# Tuning a nanobody against a STAS domain protein

The target is a STAS domain-containing protein from a Myxococcales bacterium, possibly just one domain of it. The site spans strands, adjoining loops and part of a helix, mixing charged and nonpolar side chains.

Target sequence: MNELDFKADEFEVAANRDGEELLLRTSGTADARVEPDLAALLDRVHVRVLGDGIRRVIVDLRELEFMNSSCFKGFVTWIVRVRRLPEPEQYHIRFRPSAQHHWQKRSLHAISYFGGELVTIEGT

Starting nanobody: QVQLQESGGGLVQAGGSLRLSCAASERDFSIKAMGWFRQAPGREREFLAQIRIRSGYTYYAESVKDRTTISRDNAKNTVYLEMNNLNADDTGIYFCAASDFPKRMRESDVDYWGQGTQVTVSS

Modelled complex:
Amino acid sequence: MNELDFKADEFEVAANRDGEELLLRTSGTADARVEPDLAALLDRVHVRVLGDGIRRVIVDLRELEFMNSSCFKGFVTWIVRVRRLPEPEQYHIRFRPSAQHHWQKRSLHAISYFGGELVTIEGT
Amino acid sequence: QVQLQESGGGLVQAGGSLRLSCAASERDFSIKAMGWFRQAPGREREFLAQIRIRSGYTYYAESVKDRTTISRDNAKNTVYLEMNNLNADDTGIYFCAASDFPKRMRESDVDYWGQGTQVTVSS
């Protein structure tokens, strides 16, 4: 099992590396039950990206049906952590939203604001 | 769709300077960086310089960093490249590039290319 994977009854993250990019496919329901595990996963992602010289992390949200506020804060915390790095250590984060799950739009707009130059939302 | 328009190319004497401009046709907030590449005949395009649009942070290719300056005018959606002490090796087509990638871009990271402007250095 990849240490960057996570699977629970209703929530899953599958990690795939492609060269200097890391893809995180998310699916299901991210609620309070998985929030600590999501935060720990994002910590492991952060360490791996820095250790391996990965340039971009793609967070695929197309199969993510729900995310509560505590899990959302986990992504914000991760993004702020990247922004606080020295420039050479910073990496790009790109979010791939669902066309079908409209709740994502407002959350991703806020994420893009917090991410500044380091975060892109696909779809424009 | 964003269009990039270069200007300022042409014939330059060796030892002289160039100043290129690249205007974006509209403001696109997904563009995080703009920069310049050049291509000599028969060679691959090479990175020269780039600037982050919001912060102004810059990257330069090592081979040209001591004689090159990139700058921006966000009100005009325009970036500039100044290069001094030109020599024959600086002859080529200079391309403006724009990308959502905020770090030093490779050719494959570029979302929008200009058409290029010829710079020819004569002795």
């Amino acid at each position: 099992m990849n240490e960057l994977d996570f699977k629970a009854d209703e929530f899953e993250v599958a990690a795939n590396r492609d060269g200097e990019e890391l893809l995180l496919r998310t699916s299901g329901t991210a609620d309070a039950r998985v929030e600590p595990d999501l935060a720990a996963l994002l910590d492991r992602v952060h360490v791996r990206v820095l250790g391996d010289g990965i340039r971009r992390v793609i967070v695929d949200l197309r199969e993510l049906e729900f995310m509560n506020s505590s899990c959302f804060k986990g992504f914000v915390t991760w993004i702020v952590r990247v922004r606080r790095l020295p420039e050479p250590e910073q990496y790009h984060i790109r979010f791939r939203p669902s066309a079908q799950h409209h709740w994502q739009k407002r959350s991703l707009h806020a994420i893009s604001y917090f991410g500044g130059e380091l975060v892109t939302i696909e779809g424009t | 769709q964003v269009q990039l328009q270069e200007s300022g190319g042409g014939l330059v004497q060796a030892g002289g300077s160039l100043r290129l401009s690249c205007a974006a046709s509209e403001r696109d907030f997904s563009i995080k960086a703009m920069g310049w590449f050049r291509q000599a005949p028969g060679r691959e395009r090479e990175f020269l310089a780039q600037i982050r649009i919001r912060s102004g942070y810059t990257y330069y290719a090592e081979s040209v960093k001591d004689r090159t300056t990139i700058s921006r005018d966000n009100a005009k959606n325009t970036v500039y490249l100044e290069m001094n002490n030109l020599n024959a090796d600086d002859t080529g087509i200079y391309f403006c590039a724009a990308s959502d990638f905020p770090k030093r871009m490779r050719e494959s990271d570029v979302d929008y290319w200009g058409q290029g402007t010829q710079v020819t250095v004569s002795s």

All structures and binding effects here are computed, not measured. Numbering runs sequentially along each chain, not by an antibody scheme. Each trial swaps nanobody residues in the parent, the best design so far.

1. K103R changes a CDR3 lysine that hydrogen-bonds to the target backbone at Glu87, Pro88 and Gln90. After the swap, the binder is predicted to lose affinity. The Glu87 bond disappears, as does binder Pro102's packing against target Glu117. Arginine seemingly gives up contacts without supplying replacements.

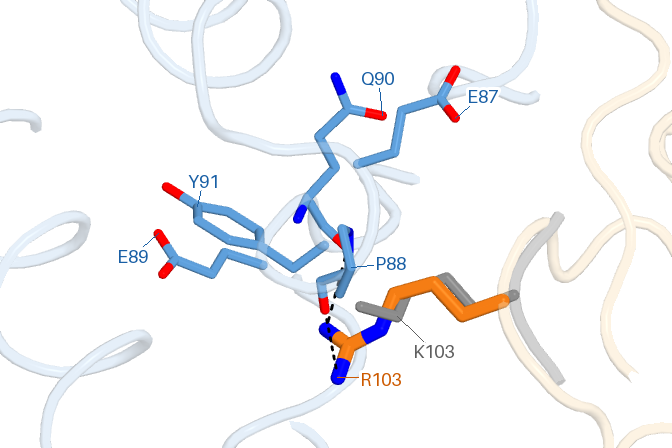
K103R near target Glu87, Pro88 and Gln90, with the old side chain gray, the new one orange and target residues blue. Each close-up shows one of several predicted models, with close polar atoms joined by dashes; the text follows the consensus of the predictions, so the two can differ.

2. Y57H changes a CDR2 tyrosine resting against target Glu87. Predicted affinity increases, and this variant becomes the parent. Histidine keeps the contact, while binder Lys103 gains a salt bridge to Glu87, so the benefit may be indirect.

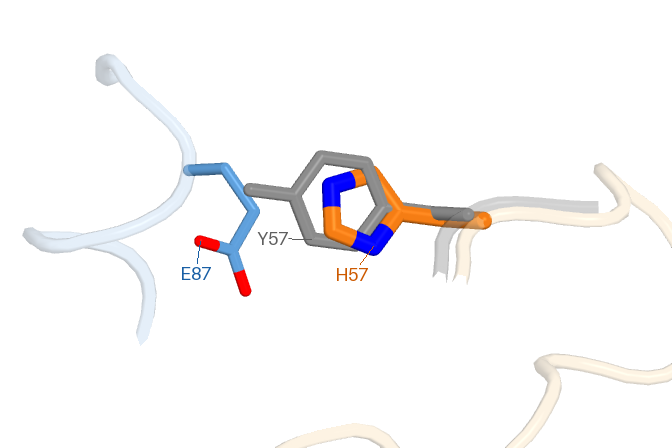
Y57H beside target Glu87.

3. H57F+P102K+D109E alters that histidine and two CDR3 residues: Pro102, nestled against target His92, Glu117 and Leu118, and Asp109, salt-bridged to target Arg55. The variant shows greatly reduced predicted binding. No reliable pose emerges, leaving the cause open.

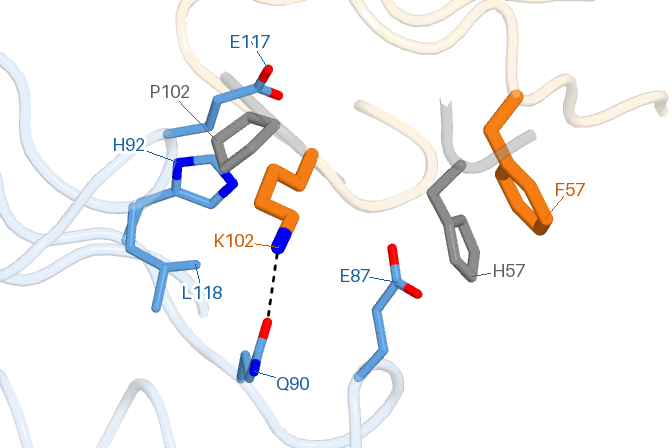
P102K and H57F with target Glu87, His92, Glu117 and Leu118.

4. F101L+K103R+D109H replaces CDR3's Phe101, which lies against target Arg55 and His92, and residues salt-bridged to target Glu87 and Arg55. With these swaps, the modelled complex seems far more loosely bound. Its geometry is uncertain, and no single swap can be blamed.

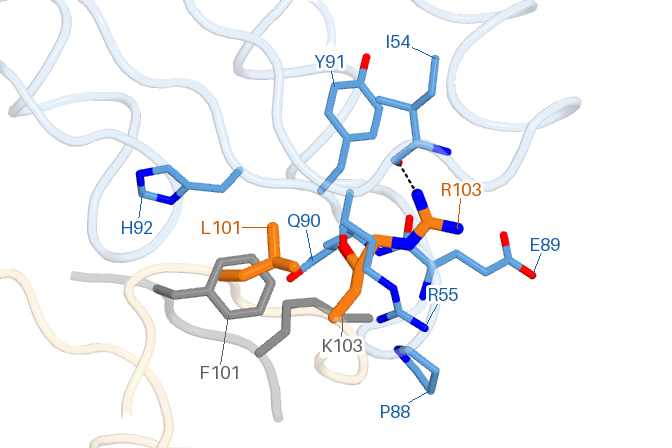
K103R and F101L with target Arg55, Gln90 and His92.

5. D100G removes a CDR3 aspartate that pairs with target Arg94, hydrogen-bonds to target Thr120 and, through its backbone, bonds to target His92. After the swap, a large affinity loss is expected. The binder cannot be placed confidently, probably because glycine lacks the carboxylate and makes the loop more flexible.

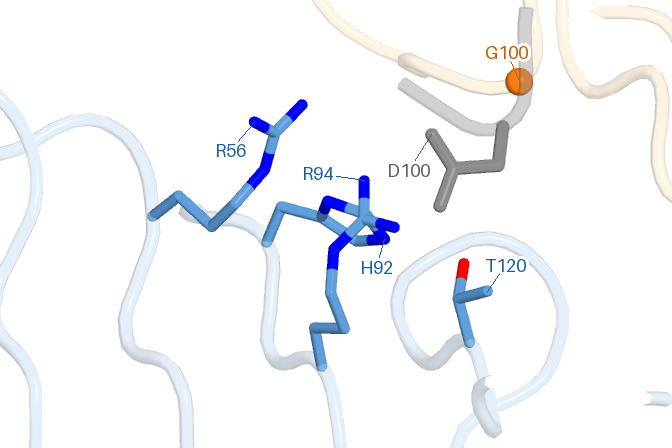
D100G with target Arg56, His92, Arg94 and Thr120.

6. K103F replaces the lysine that bonds to the target backbone and pairs with target Glu87. Computed affinity rises, and the swap joins Y57H in the parent. Phenylalanine settles against target Gln90, Tyr91, His92 and Leu118. Covering this partly nonpolar patch apparently outweighs the lost polar bonds, for which water competes.

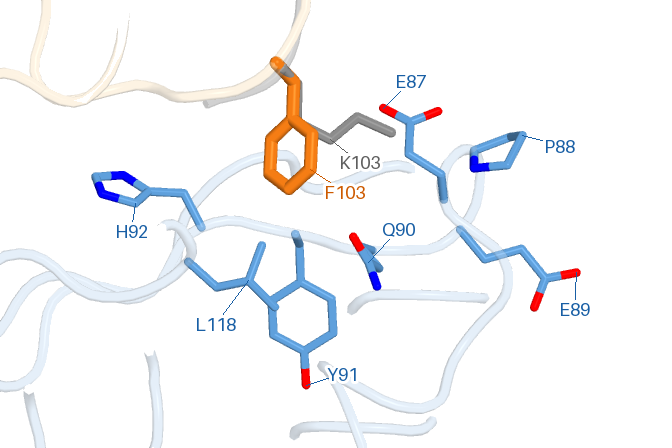
K103F with target Gln90, Tyr91, His92 and Leu118.

7. H57Y+F101I+F103G changes His57, now only grazing target Glu87, and both phenylalanines touching target His92. The variant shows much weaker predicted binding. Tyr57 rests against Glu87, Ile101 keeps target Arg55 but loses His92, and Gly103 makes only a backbone bond to target Gln90. Lost aromatic packing is a plausible cause, though polar contacts elsewhere also rearrange.

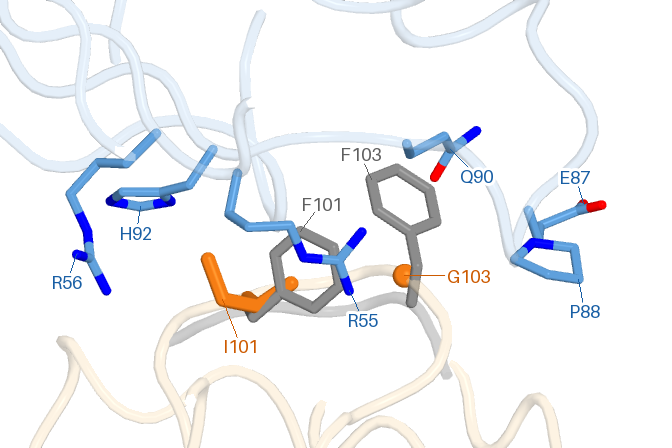
F103G and F101I near target Arg55, Gln90 and His92, with the old binder laid onto the new pose.

8. S55R+F101I+D109R changes CDR2's Ser55, hydrogen-bonded to target Glu117, and two residues contacting target Arg55. With them, the modelled complex seems much looser and has no dependable pose. Repulsion between binder Arg109 and target Arg55 may contribute.

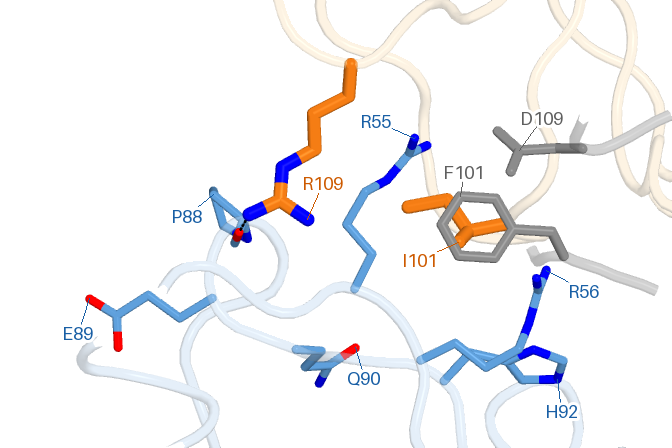
F101I and D109R with target Arg55, Arg56 and His92.

9. D28P+K32R+D100K alters CDR1's Asp28, which brushes target Thr124, and Lys32, which contacts target Glu117 and Val119. It also replaces Asp100, now paired with both target Arg56 and Arg94. After these swaps, the binder is predicted to lose much affinity. No trustworthy pose results, but a lysine facing two arginines is a likely liability.

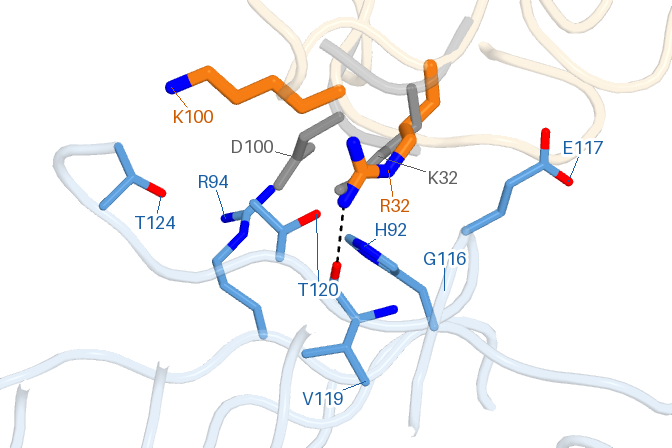
D100K and K32R with target Arg94, Glu117, Val119 and Thr120.

10. K32R+P102R+D109E changes two residues lying against target Glu117 and the aspartate paired with target Arg55. Predicted affinity falls far below the parent's. The binding geometry is unresolved, although arginine may be too bulky for the proline's place.

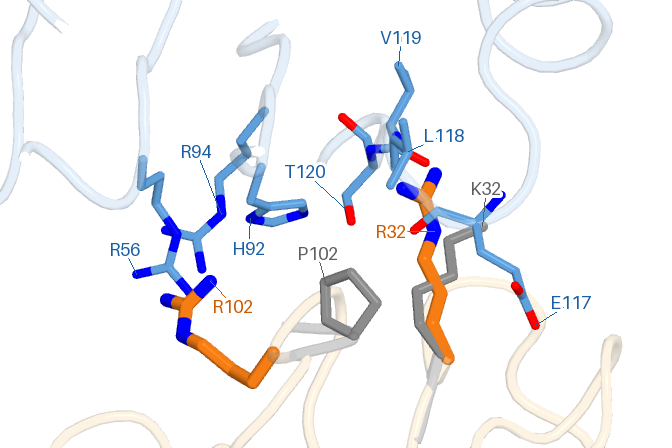
K32R and P102R laid onto the parent's pose, near target His92, Glu117 and Leu118.

11. P102V+R104Y+D109Y replaces the proline against target Leu118 and two partners of target Arg55: binder Arg104, through its backbone, and Asp109. The variant shows sharply reduced computed binding. Without a credible pose, contacts cannot explain why.

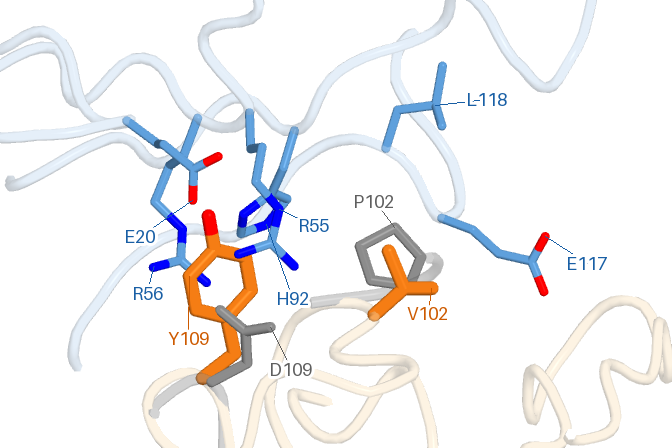
D109Y and P102V laid onto the parent's pose, near target Arg55, His92 and Leu118.

12. H57Y+D100Y+F101E changes the histidine near target Glu87, the aspartate bridging target Arg56 and Arg94, and the ring against target Arg55 and His92. With these swaps, the predicted complex seems far less tightly bound. Its arrangement is uncertain, but the result echoes the removal of Asp100 alone.

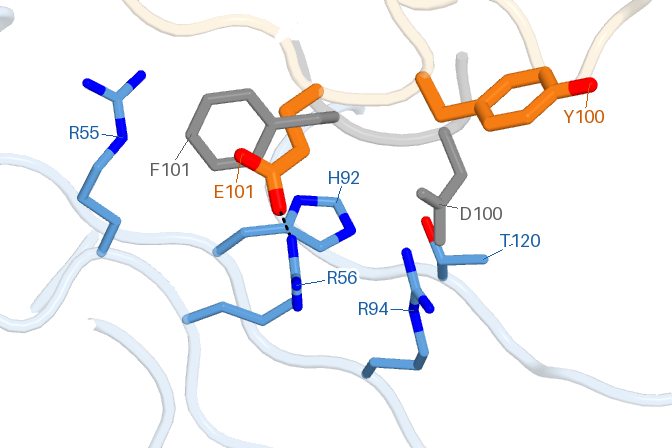
D100Y and F101E with target Arg55, Arg56, His92 and Arg94.

13. R54K+F101P+R106S alters CDR2's Arg54, touching target Glu117, along with Phe101 and Arg106, both against target Arg55. Binder Arg106 also pairs with target Glu20. Expected affinity drops steeply, and no clear pose forms. Losing the ring or the salt bridge could each matter.

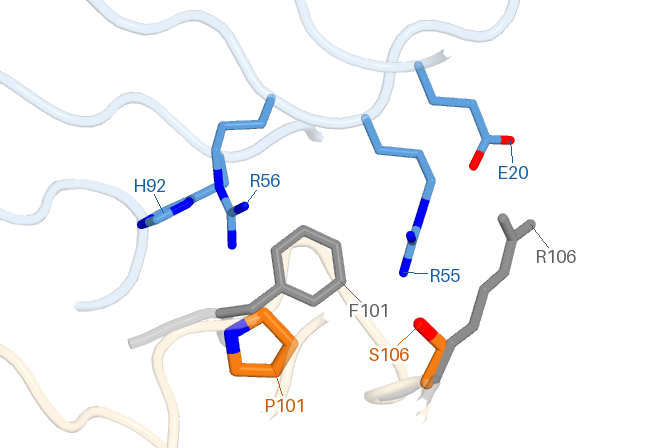
F101P and R106S laid onto the parent's pose, near target Glu20, Arg55 and His92.

14. D109K reverses the charge paired with target Arg55. After the swap, the binder shows a large predicted loss in affinity. Lysine pairs with target Glu20 instead and touches target Arg56, while binder Arg106 loses its packing against target Arg55, as does binder Tyr59 against target Glu87. The new bridge seems a poor substitute for an acid beside these arginines.

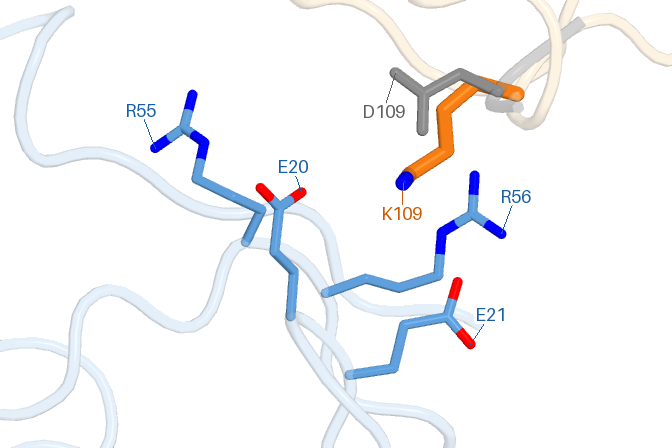
D109K with target Glu20, Arg55 and Arg56.

15. D28T+F29D+F101Y changes Asp28, grazing target Thr124, Phe29, which has no steady contact, and Phe101, against target Arg55 and His92. The variant shows improved predicted binding and becomes the parent. Tyrosine preserves the packing and adds a hydrogen bond to target Arg55. Binder Thr28 and Ser30 bond to the backbone of target Thr124, while binder Asp29 stays unengaged. Either set of new bonds could help, and their shares cannot be separated.

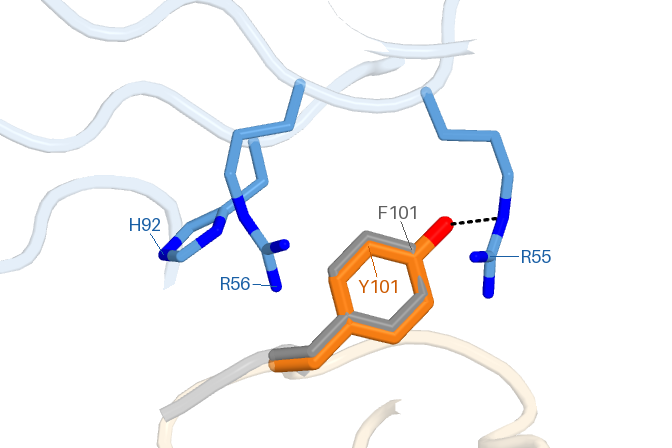
F101Y with target Arg55, Arg56 and His92.

16. P102I replaces the proline against target His92, Glu117 and Leu118. With it, the modelled complex seems much more loosely bound. Isoleucine loses His92, and binder Ser30, Lys32 and Asp100 each lose a hydrogen bond, though binder Arg104 gains one. Proline's rigid ring probably holds CDR3 in a shape that seats the wider interface.

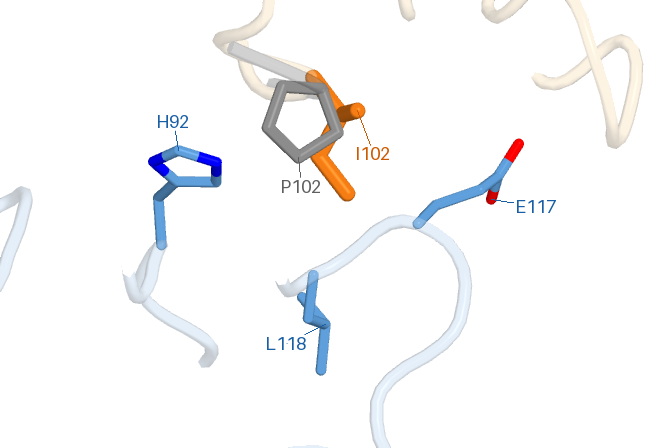
P102I with target His92, Glu117 and Leu118.

17. R52D changes a CDR2 arginine salt-bridged to target Glu87 and Glu117. After the swap, the binder is expected to lose affinity heavily. No convincing pose remains, plausibly because aspartate repels both glutamates.

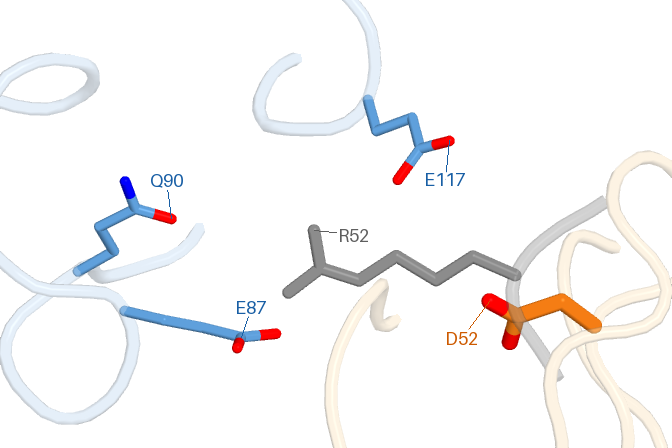
R52D with target Glu87, Gln90 and Glu117.

The best design comes from trial 15 and carries D28T+F29D+Y57H+F101Y+K103F. It is predicted to bind far better than the starting nanobody, with a confidently modelled interface.

Final sequence: QVQLQESGGGLVQAGGSLRLSCAASERTDSIKAMGWFRQAPGREREFLAQIRIRSGHTYYAESVKDRTTISRDNAKNTVYLEMNNLNADDTGIYFCAASDYPFRMRESDVDYWGQGTQVTVSS

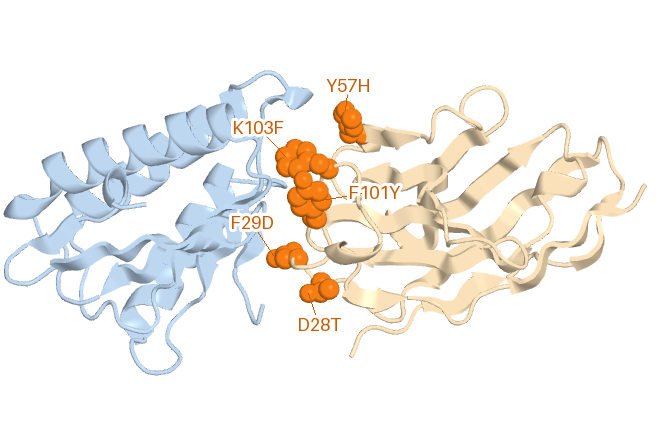
The final complex, with the target pale blue, the binder pale orange and side chains that differ from the start as orange spheres.

Against this target, the predictions favor matched charges around a closely packed CDR3. On the binder, that means Asp100 facing target Arg56 and Arg94, Asp109 facing target Arg55, and Arg52 bridging target Glu87 and Glu117. Around target His92, they favor proline at binder position 102 flanked by aromatic rings at 101 and 103. Histidine at binder position 57 helped when introduced, whereas Thr28, Asp29 and Tyr101 are supported only as a group.

The predictions argue against removing or reversing those charges, replacing the proline, or stripping away the flanking rings. A new polar contact looks most promising when the existing packing survives alongside it.